Target, a nitroreductase domain-containing protein: MTEPQLLAYSPAPAAQPAPPRGESREAVDLPRPMLDNDVPLMAALATRMSSREFAATPLPPATLGTMLWAADGINRPASGGRTAPSAHAFNEIDVYVALPAGVYRYDAPAHRLVLKHAVDARNLTGYQDFVGRAPLDLVYVVRTSAILDMPPRQRDMFSAIAAGAIAQNVSLYCAAAGIGTVVRCWIDHRLLADALRLNEDELPILAQTVGYRTGGTPSHA

Starting nanobody binder, numbered sequentially along its chain: QVQLVESGGGLVQPGGSLRLSCAASGFTLKHVYDNWVRQPPGKGLEWVSGINWDGSSTTYADSVEGRFTIIRDNDKKMVYLQMTSLKTEDTAVYYCARYDLAKLSDDFDHEGQGTQVTVSS

The two are predicted to dock like this:
Amino acid sequence: MTEPQLLAYSPAPAAQPAPPRGESREAVDLPRPMLDNDVPLMAALATRMSSREFAATPLPPATLGTMLWAADGINRPASGGRTAPSAHAFNEIDVYVALPAGVYRYDAPAHRLVLKHAVDARNLTGYQDFVGRAPLDLVYVVRTSAILDMPPRQRDMFSAIAAGAIAQNVSLYCAAAGIGTVVRCWIDHRLLADALRLNEDELPILAQTVGYRTGGTPSHA
Amino acid sequence: QVQLVESGGGLVQPGGSLRLSCAASGFTLKHVYDNWVRQPPGKGLEWVSGINWDGSSTTYADSVEGRFTIIRDNDKKMVYLQMTSLKTEDTAVYYCARYDLAKLSDDFDHEGQGTQVTVSS
């Protein structure tokens, strides 16, 4: 088995894509992913766990950018291949980030955040008390129009598998970086669609809370 | 270009109150999150509190929640930190800092010299 060249990541400066449907023109470039993490995969797997107690301390922008790249970034620039798998390469899952400063969509080809809504929507991504306290929540949104060629009964299954793969990439990155996280399935679709300013063909299906742990308990267990 | 100038520090007794001020340009940027951070004697920077561009969201470190209040006045281009029930552990140089996603940094972006708060009997 040939290991991919992790330190050779060099995203070409992408041509700026046309503004996506229904999005603000405000966008911010993320720092290049930090690919020099020396935590072995098996160590990350051994320490990965769900955490439900978070400090409110923000993630540094370089850490945020690296986490989003690990989630669903371009790791094969020539083909546009992503770090997370998608059945038949539909790439139907968008990653949204709810921060105190606003709601953003991750634009993987350009490695940037596009502002969707300048409000703190973290409390709207779930019902648990840690959701609004953590520095960020991720929301995984399926673009149903991207998978119309897929048989109808397979769409839900493959979309859930794709979102789950993205969420696990984040969970492994967080384990390697000493960051806490928990994936959440209980979400209010209508509330989230408003908060994220989603189109009619966009459905939120999974959320994930991310933040540093409270109580000084590193993820050593 | 943002310039951040802190003021309002001083010497207070435990249980006392102070209000810190931060004068900043660029307040109207919607993706900006302004923060207070502090550096206790002999320690690194510690995040204290943050506020979003329109003041609708505030966040606090556990150690100050319920005692400190962050306030924004966009007309005056000011961010304040109202501190009450001060403890000796709150002794630090306090900086205002901007969390700006467009900058390549591992740390909070602060440029001011800070303002000293000393809590002592």
């Amino acid at each position: 088995m040939t290991e991919p060249q992790l330190l050779a990541y060099s995203p070409a400066p992408a041509a700026q894509p046309a503004p996506p449907r229904g999005e603000s023109r405000e966008a911010v470039d993320l720092p290049r992913p930090m690919l020099d993490n020396d935590v072995p995969l098996m160590a990350a797997l051994a320490t990965r766990m769900s955490s439900r107690e978070f400090a409110a301390t923000p993630l540094p922008p370089a850490t945020l950018g690296t986490m989003l790249w690990a989630a669903d970034g371009i790791n094969r620039p020539a083909s546009g291949g992503r770090t997370a798998p998608s059945a038949h390469a539909f790439n139907e899952i968008d990653v949204y980030v709810a921060l105190p400063a606003g709601v953003y969509r991750y634009d993987a080809p350009a490695h940037r955040l596009v502002l969707k809504h300048a409000v703190d929507a973290r409390n709207l991504t779930g019902y648990q008390d840690f959701v609004g306290r953590a520095p960020l929540d991720l929301v995984y949104v399926v673009r149903t129009s991207a998978i119309l060629d897929m048989p109808p009964r397979q769409r839900d299954m493959f979309s859930a598998i794709a979102a789950g793969a993205i969420a696990q990439n984040v969970s492994l990155y967080c384990a390697a970086a000493g960051i806490g996280t928990v994936v959440r399935c209980w979400i209010d679709h209508r509330l989230l669609a408003d908060a994220l300013r989603l189109n009619e063909d966009e459905l939120p299906i999974l959320a994930q809370t991310v933040g540093y742990r409270t109580g000084g308990t590193p993820s050593h267990a | 270009q943002v310039q951040l100038v802190e003021s309002g520090g001083g010497l207070v007794q435990p249980g006392g109150s102070l209000r810190l001020s931060c004068a900043a340009s660029g307040f109207t940027l919607k993706h900006v999150y302004d923060n207070w951070v502090r550096q206790p004697p002999g320690k690194g920077l510690e995040w204290v509190s943050g506020i979003n561009w329109d003041g609708s969201s505030t966040t606090y470190a556990d150690s100050v929640e319920g005692r400190f209040t962050i306030i924004r006045d966009n007309d005056k281009k000011m961010v304040y930190l109202q501190m009450t029930s001060l403890k000796t552990e709150d002794t630090a140089v306090y900086y205002c800092a901007r969390y700006d996603l467009a900058k390549l940094s591992d740390d909070f972006d602060h440029e001011g010299q800070g303002t000293q708060v000393t809590v002592s009997s």

All structures and binding outcomes described here are computed predictions, not measurements.

## Lys103 to serine

Problem: Binder Lys103 only grazes target Pro31 and Pro61. What effect does K103S have on predicted affinity?

Solution: Predicted affinity increases, and this mutant becomes the working design. Ser103 rests against target Pro61, and binder Leu101 gains contact with target Leu113. A short side chain may let the loop settle closer than a long, charged lysine does.

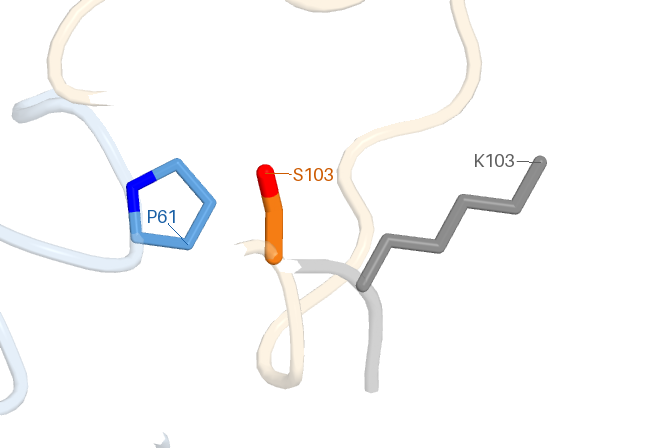
K103S beside target Pro61, with the old side chain in gray, the new one in orange and the target in blue. The close-ups each come from a single predicted structure, whose polar contacts are dashed; the discussion ignores those that don't recur across predictions.

## Ser103 to alanine

Problem: Binder Ser103 sits against target Pro61. Which direction does predicted binding move with S103A?

Solution: Sharply downward, so Ser103 stays. The mutant cannot be placed reliably on the target. Alanine is serine without its hydroxyl, which suggests that this group matters, perhaps for the shape of the loop.

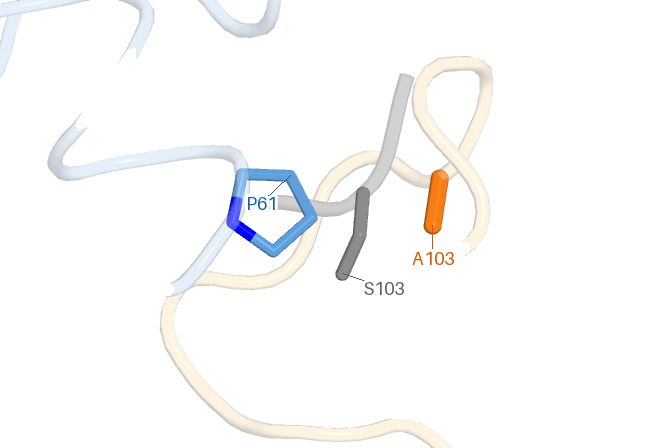
S103A, shown with target Pro61.

## Leu104 to glutamate

Problem: Binder Leu104 leans on target Pro31. Does L104E raise predicted binding?

Solution: It does, and the change is carried forward. Glu104 lies against the same proline, so the contacts do not explain the gain. Possibly its carbon stem preserves the packing while its charged tip suits the surrounding water better.

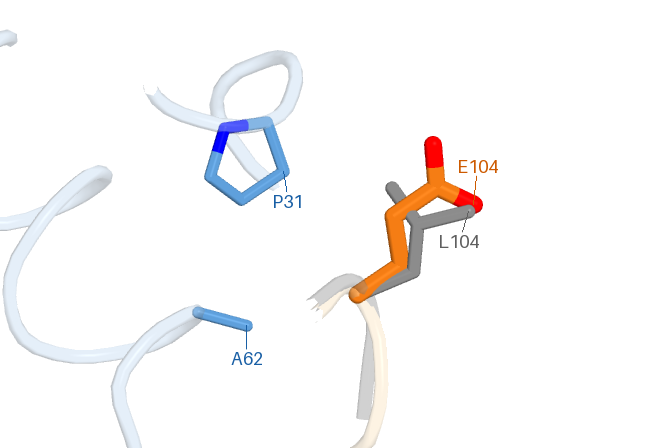
L104E, shown with target Pro31 and Ala62.

## Ser103 to threonine

Problem: Binder Ser103 still touches target Pro61. Is the S103T mutant expected to bind worse?

Solution: Yes, it is predicted to be far worse, and serine is kept. Thr103 also meets Pro61, but binder His31 loses target Leu115 while binder Thr59 picks up target Pro100. Since the hydroxyl survives, the added methyl group may be shifting the fit.

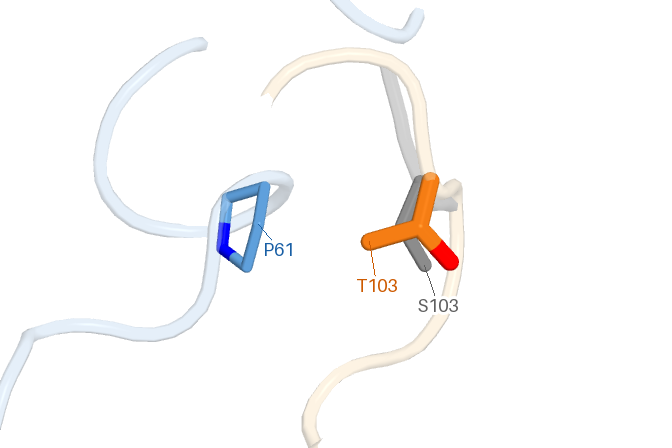
S103T alongside target Pro61.

## Tyr33 to glutamate

Problem: Binder Tyr33 lies against target Pro100 and Ala101. How does Y33E affect computed affinity?

Solution: Computed affinity decreases greatly, and the working design keeps Tyr33. No dependable bound arrangement emerges. Proline and alanine offer a nonpolar surface that probably suits an aromatic ring much better than a carboxylate.

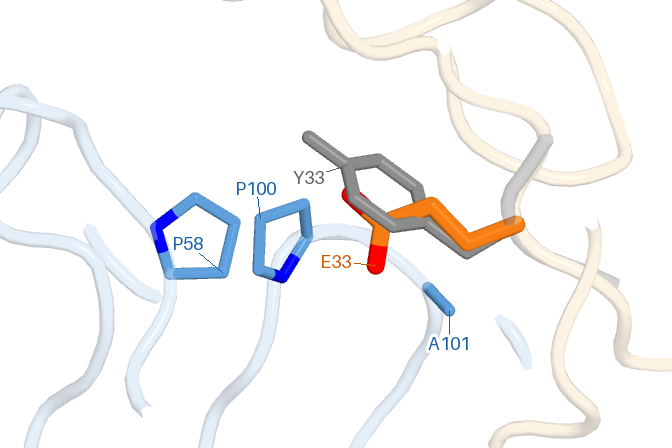
The Y33E mutant laid onto the working design's pose, with target Pro58, Pro100 and Ala101.

## Tyr99 to leucine

Problem: Binder Tyr99 contacts target Pro58 and Pro61 and hydrogen-bonds to the backbone of target Leu59. Which way does modelled binding move with Y99L?

Solution: Steeply downward, so Tyr99 remains. The mutant's position on the target is uncertain. Leucine is hydrophobic but has neither a flat ring for the prolines nor a hydroxyl for the backbone, and either loss could be responsible.

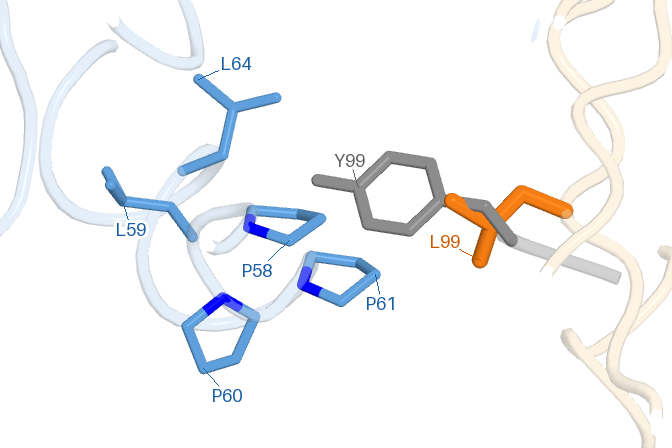
The Y99L mutant laid onto the working design's pose, with target Pro58, Leu59, Pro60, Pro61 and Leu64.

## Tyr33 to leucine

Problem: Y33L puts a branched, nonpolar side chain where binder Tyr33 meets target Pro100 and Ala101. Does it raise predicted binding?

Solution: It doesn't; it lowers predicted binding severely and is dropped. No convincing complex is found. Hydrophobicity alone appears insufficient here, perhaps because leucine lacks tyrosine's reach and flat face.

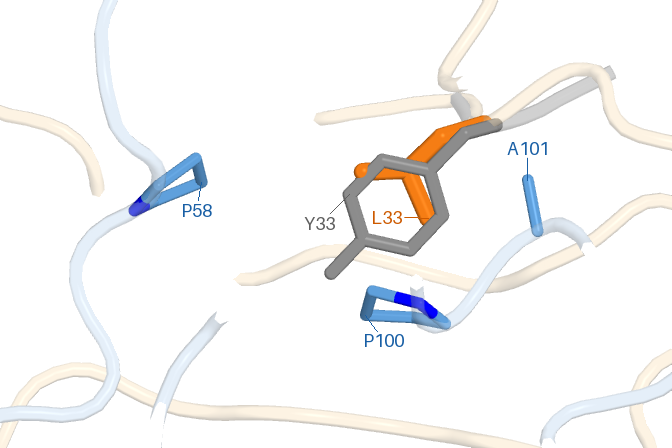
The Y33L mutant overlaid on the working design's pose, with target Pro58, Pro100 and Ala101.

## Asp107 to glycine

Problem: Binder Asp107 has no lasting contact with the target. Is the D107G mutant predicted to bind worse?

Solution: No, better, and Gly107 joins the working design. It just brushes target Pro61, while binder Leu101 gains target Leu99 and binder Ser103 gives up its packing against Pro61. Removing a charge or freeing the backbone may let the loop seat Leu101 more fully.

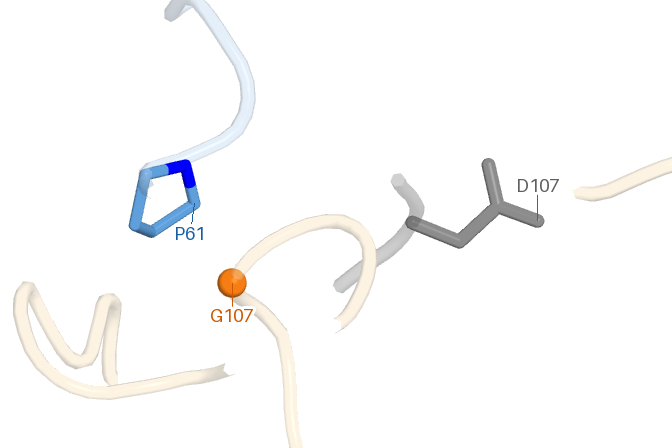
D107G near target Pro61, with the previous binder laid onto the new pose.

## Thr59 to asparagine

Problem: Binder Thr59 makes only glancing contact with target Pro100 and Arg122. What does T59N do to predicted affinity?

Solution: Predicted affinity increases, and the change is kept. Asn59 hydrogen-bonds to Arg122, plausibly because its amide oxygen reaches farther than threonine's hydroxyl. Binder Asn52 also gains a hydrogen bond to the backbone of target Pro100 and a contact with target Ala101, which may contribute.

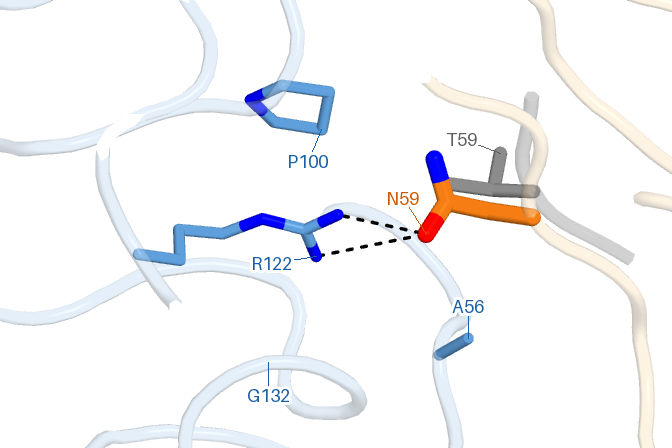
T59N among target Ala56, Pro100, Arg122 and Gly132.

## Asn59 to histidine

Problem: Binder Asn59 hydrogen-bonds to target Arg122. In which direction does N59H move computed binding?

Solution: Far downward, so Asn59 stays. His59 touches target Pro100 and hydrogen-bonds to target Asp120 and Arg122, but binder Asn52 loses its hold on the Pro100 backbone and on target Ala101. The larger ring seems to make its contacts at a neighbour's expense.

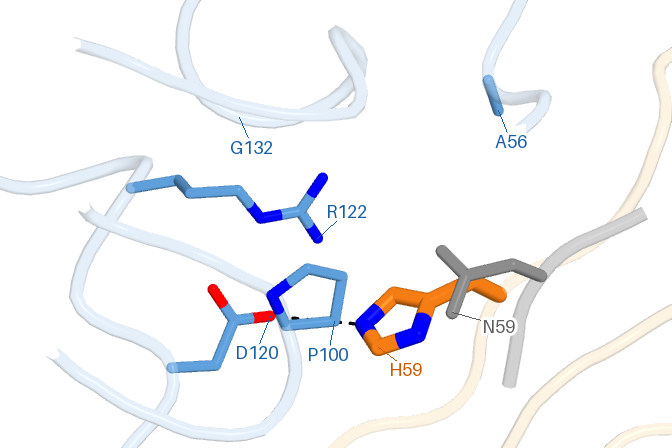
N59H among target Ala56, Pro100, Asp120, Arg122 and Gly132.

## Ser57 to tyrosine

Problem: Binder Ser57 nestles against target Asp120 and hydrogen-bonds to it. Does S57Y raise modelled binding?

Solution: It doesn't; modelled binding falls sharply, and Ser57 is retained. The mutant has no well-defined bound position. Tyrosine also carries a hydroxyl, but at the end of a bulky ring that probably cannot fit where serine does.

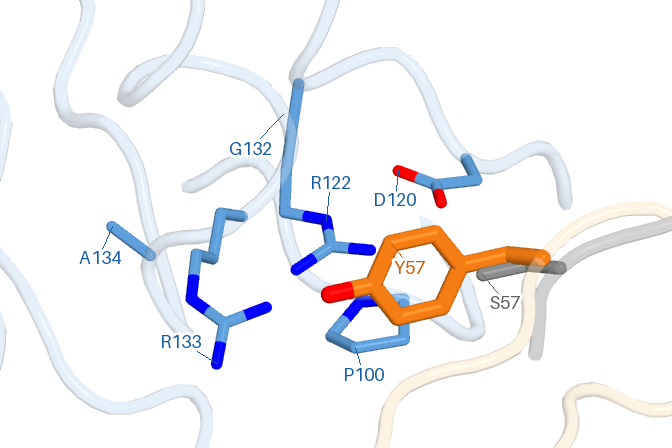
The S57Y mutant laid onto the working design's pose, with target residues including Pro100, Asp120, Arg122 and Arg133.

## Tyr33 to methionine

Problem: In the current working design, binder Tyr33 rests on target Pro100. Is the Y33M mutant expected to bind worse?

Solution: Yes, the prediction is much worse, and tyrosine stays. As with glutamate and leucine, no trustworthy placement results. Even a long, flexible, nonpolar chain apparently cannot replace the ring, though these mutants do not separate the ring's role from its hydroxyl's.

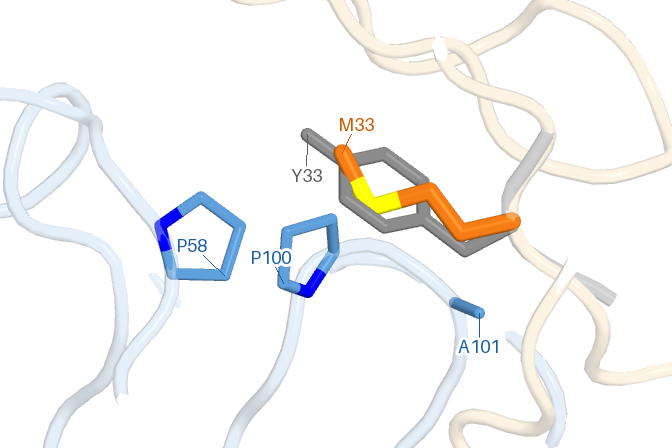
The Y33M mutant superimposed on the working design's pose, with target Pro58, Pro100 and Ala101.

## Phe108 to aspartate

Problem: Binder Phe108 presses against target Pro58. What is the effect of F108D on predicted affinity?

Solution: Predicted affinity decreases greatly, so Phe108 is kept. Asp108 makes no consistent target contact. Binder Asn52 loses target Ala101, and binder Glu65 loses its salt bridge to target Arg133, although binder Trp53 gains packing against target Ala118. A short, charged side chain likely leaves Pro58 less covered and unsettles the wider interface.

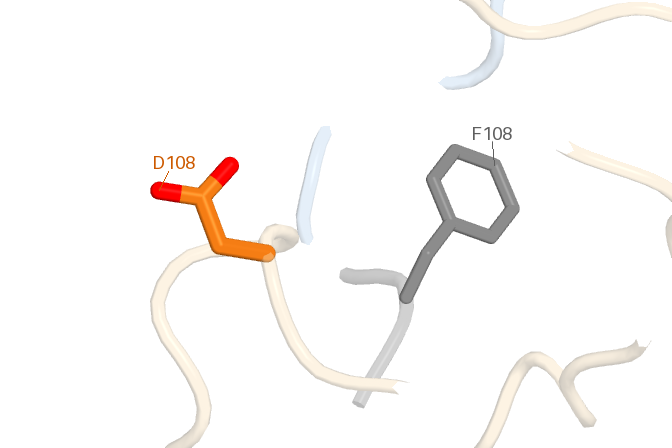
F108D, with the previous binder laid onto the new pose and no target residue near enough to draw.

## Asp106 to asparagine

Problem: Binder Asp106 only skims target Pro60 and Pro61. Which direction does predicted binding move with D106N?

Solution: Nowhere; it stays about flat, and the working design keeps Asp106. Asn106 skims the same prolines, while binder Asn52 loses contact with target Ala101. The charge at this peripheral position seems to matter little.

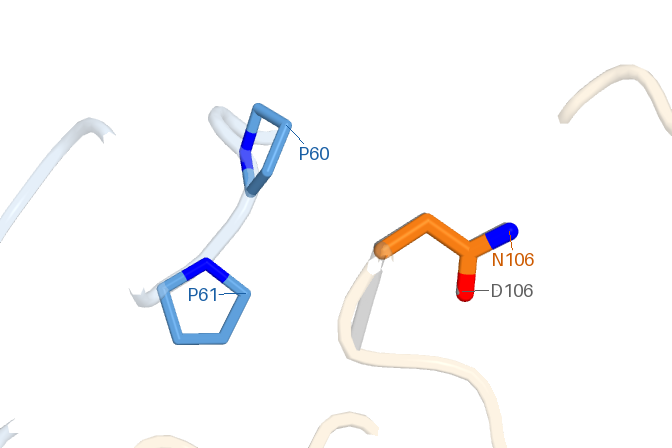
D106N beside target Pro60 and Pro61.

## What this target wants from a binder

The best design overall carries K103S, L104E, D107G and T59N, and is predicted to bind far better than the start, in a confidently modelled complex.

Its sequence: QVQLVESGGGLVQPGGSLRLSCAASGFTLKHVYDNWVRQPPGKGLEWVSGINWDGSSTNYADSVEGRFTIIRDNDKKMVYLQMTSLKTEDTAVYYCARYDLASESDGFDHEGQGTQVTVSS

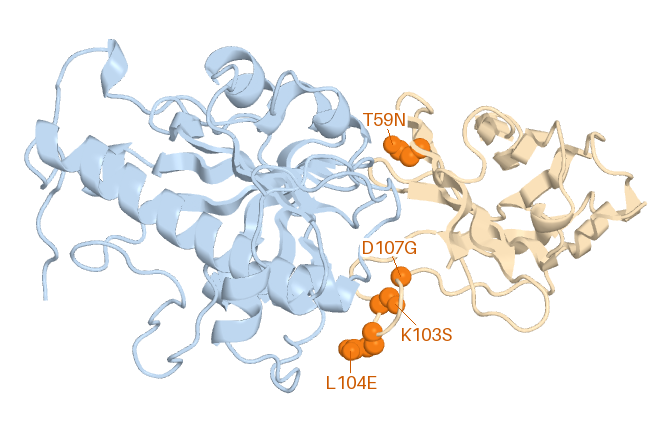
The whole final complex, with the target pale blue, the binder pale orange and side chains that differ from the start as orange spheres.

The predictions favor aromatic side chains against the target's loop prolines: binder Tyr33 on Pro100, Phe108 on Pro58, and Tyr99 on Pro58 and Pro61, with a hydrogen bond to the target's Leu59 backbone. Binder Trp47 covers target Ala56 through Pro58, and binder Leu101 meets target Val28, Leu99, Tyr104 and Leu113, though neither binder position is varied here.

Around target Asp120 and Arg122, the predictions favor compact hydrogen-bonding partners, namely binder Ser57 and Asn59. Binder Asn52 and Trp53 bond to the target backbone, and binder Asp62 and Glu65 form salt bridges with target Arg133, also without alternatives tested. In the binder loop near target Pro31 and Pro61, the preferred residues are serine at 103, glutamate at 104 and glycine at 107.

The predictions argue against nonaromatic replacements at binder positions 33, 99 and 108, against bulky rings at 57 and 59, and against even close relatives of serine at 103.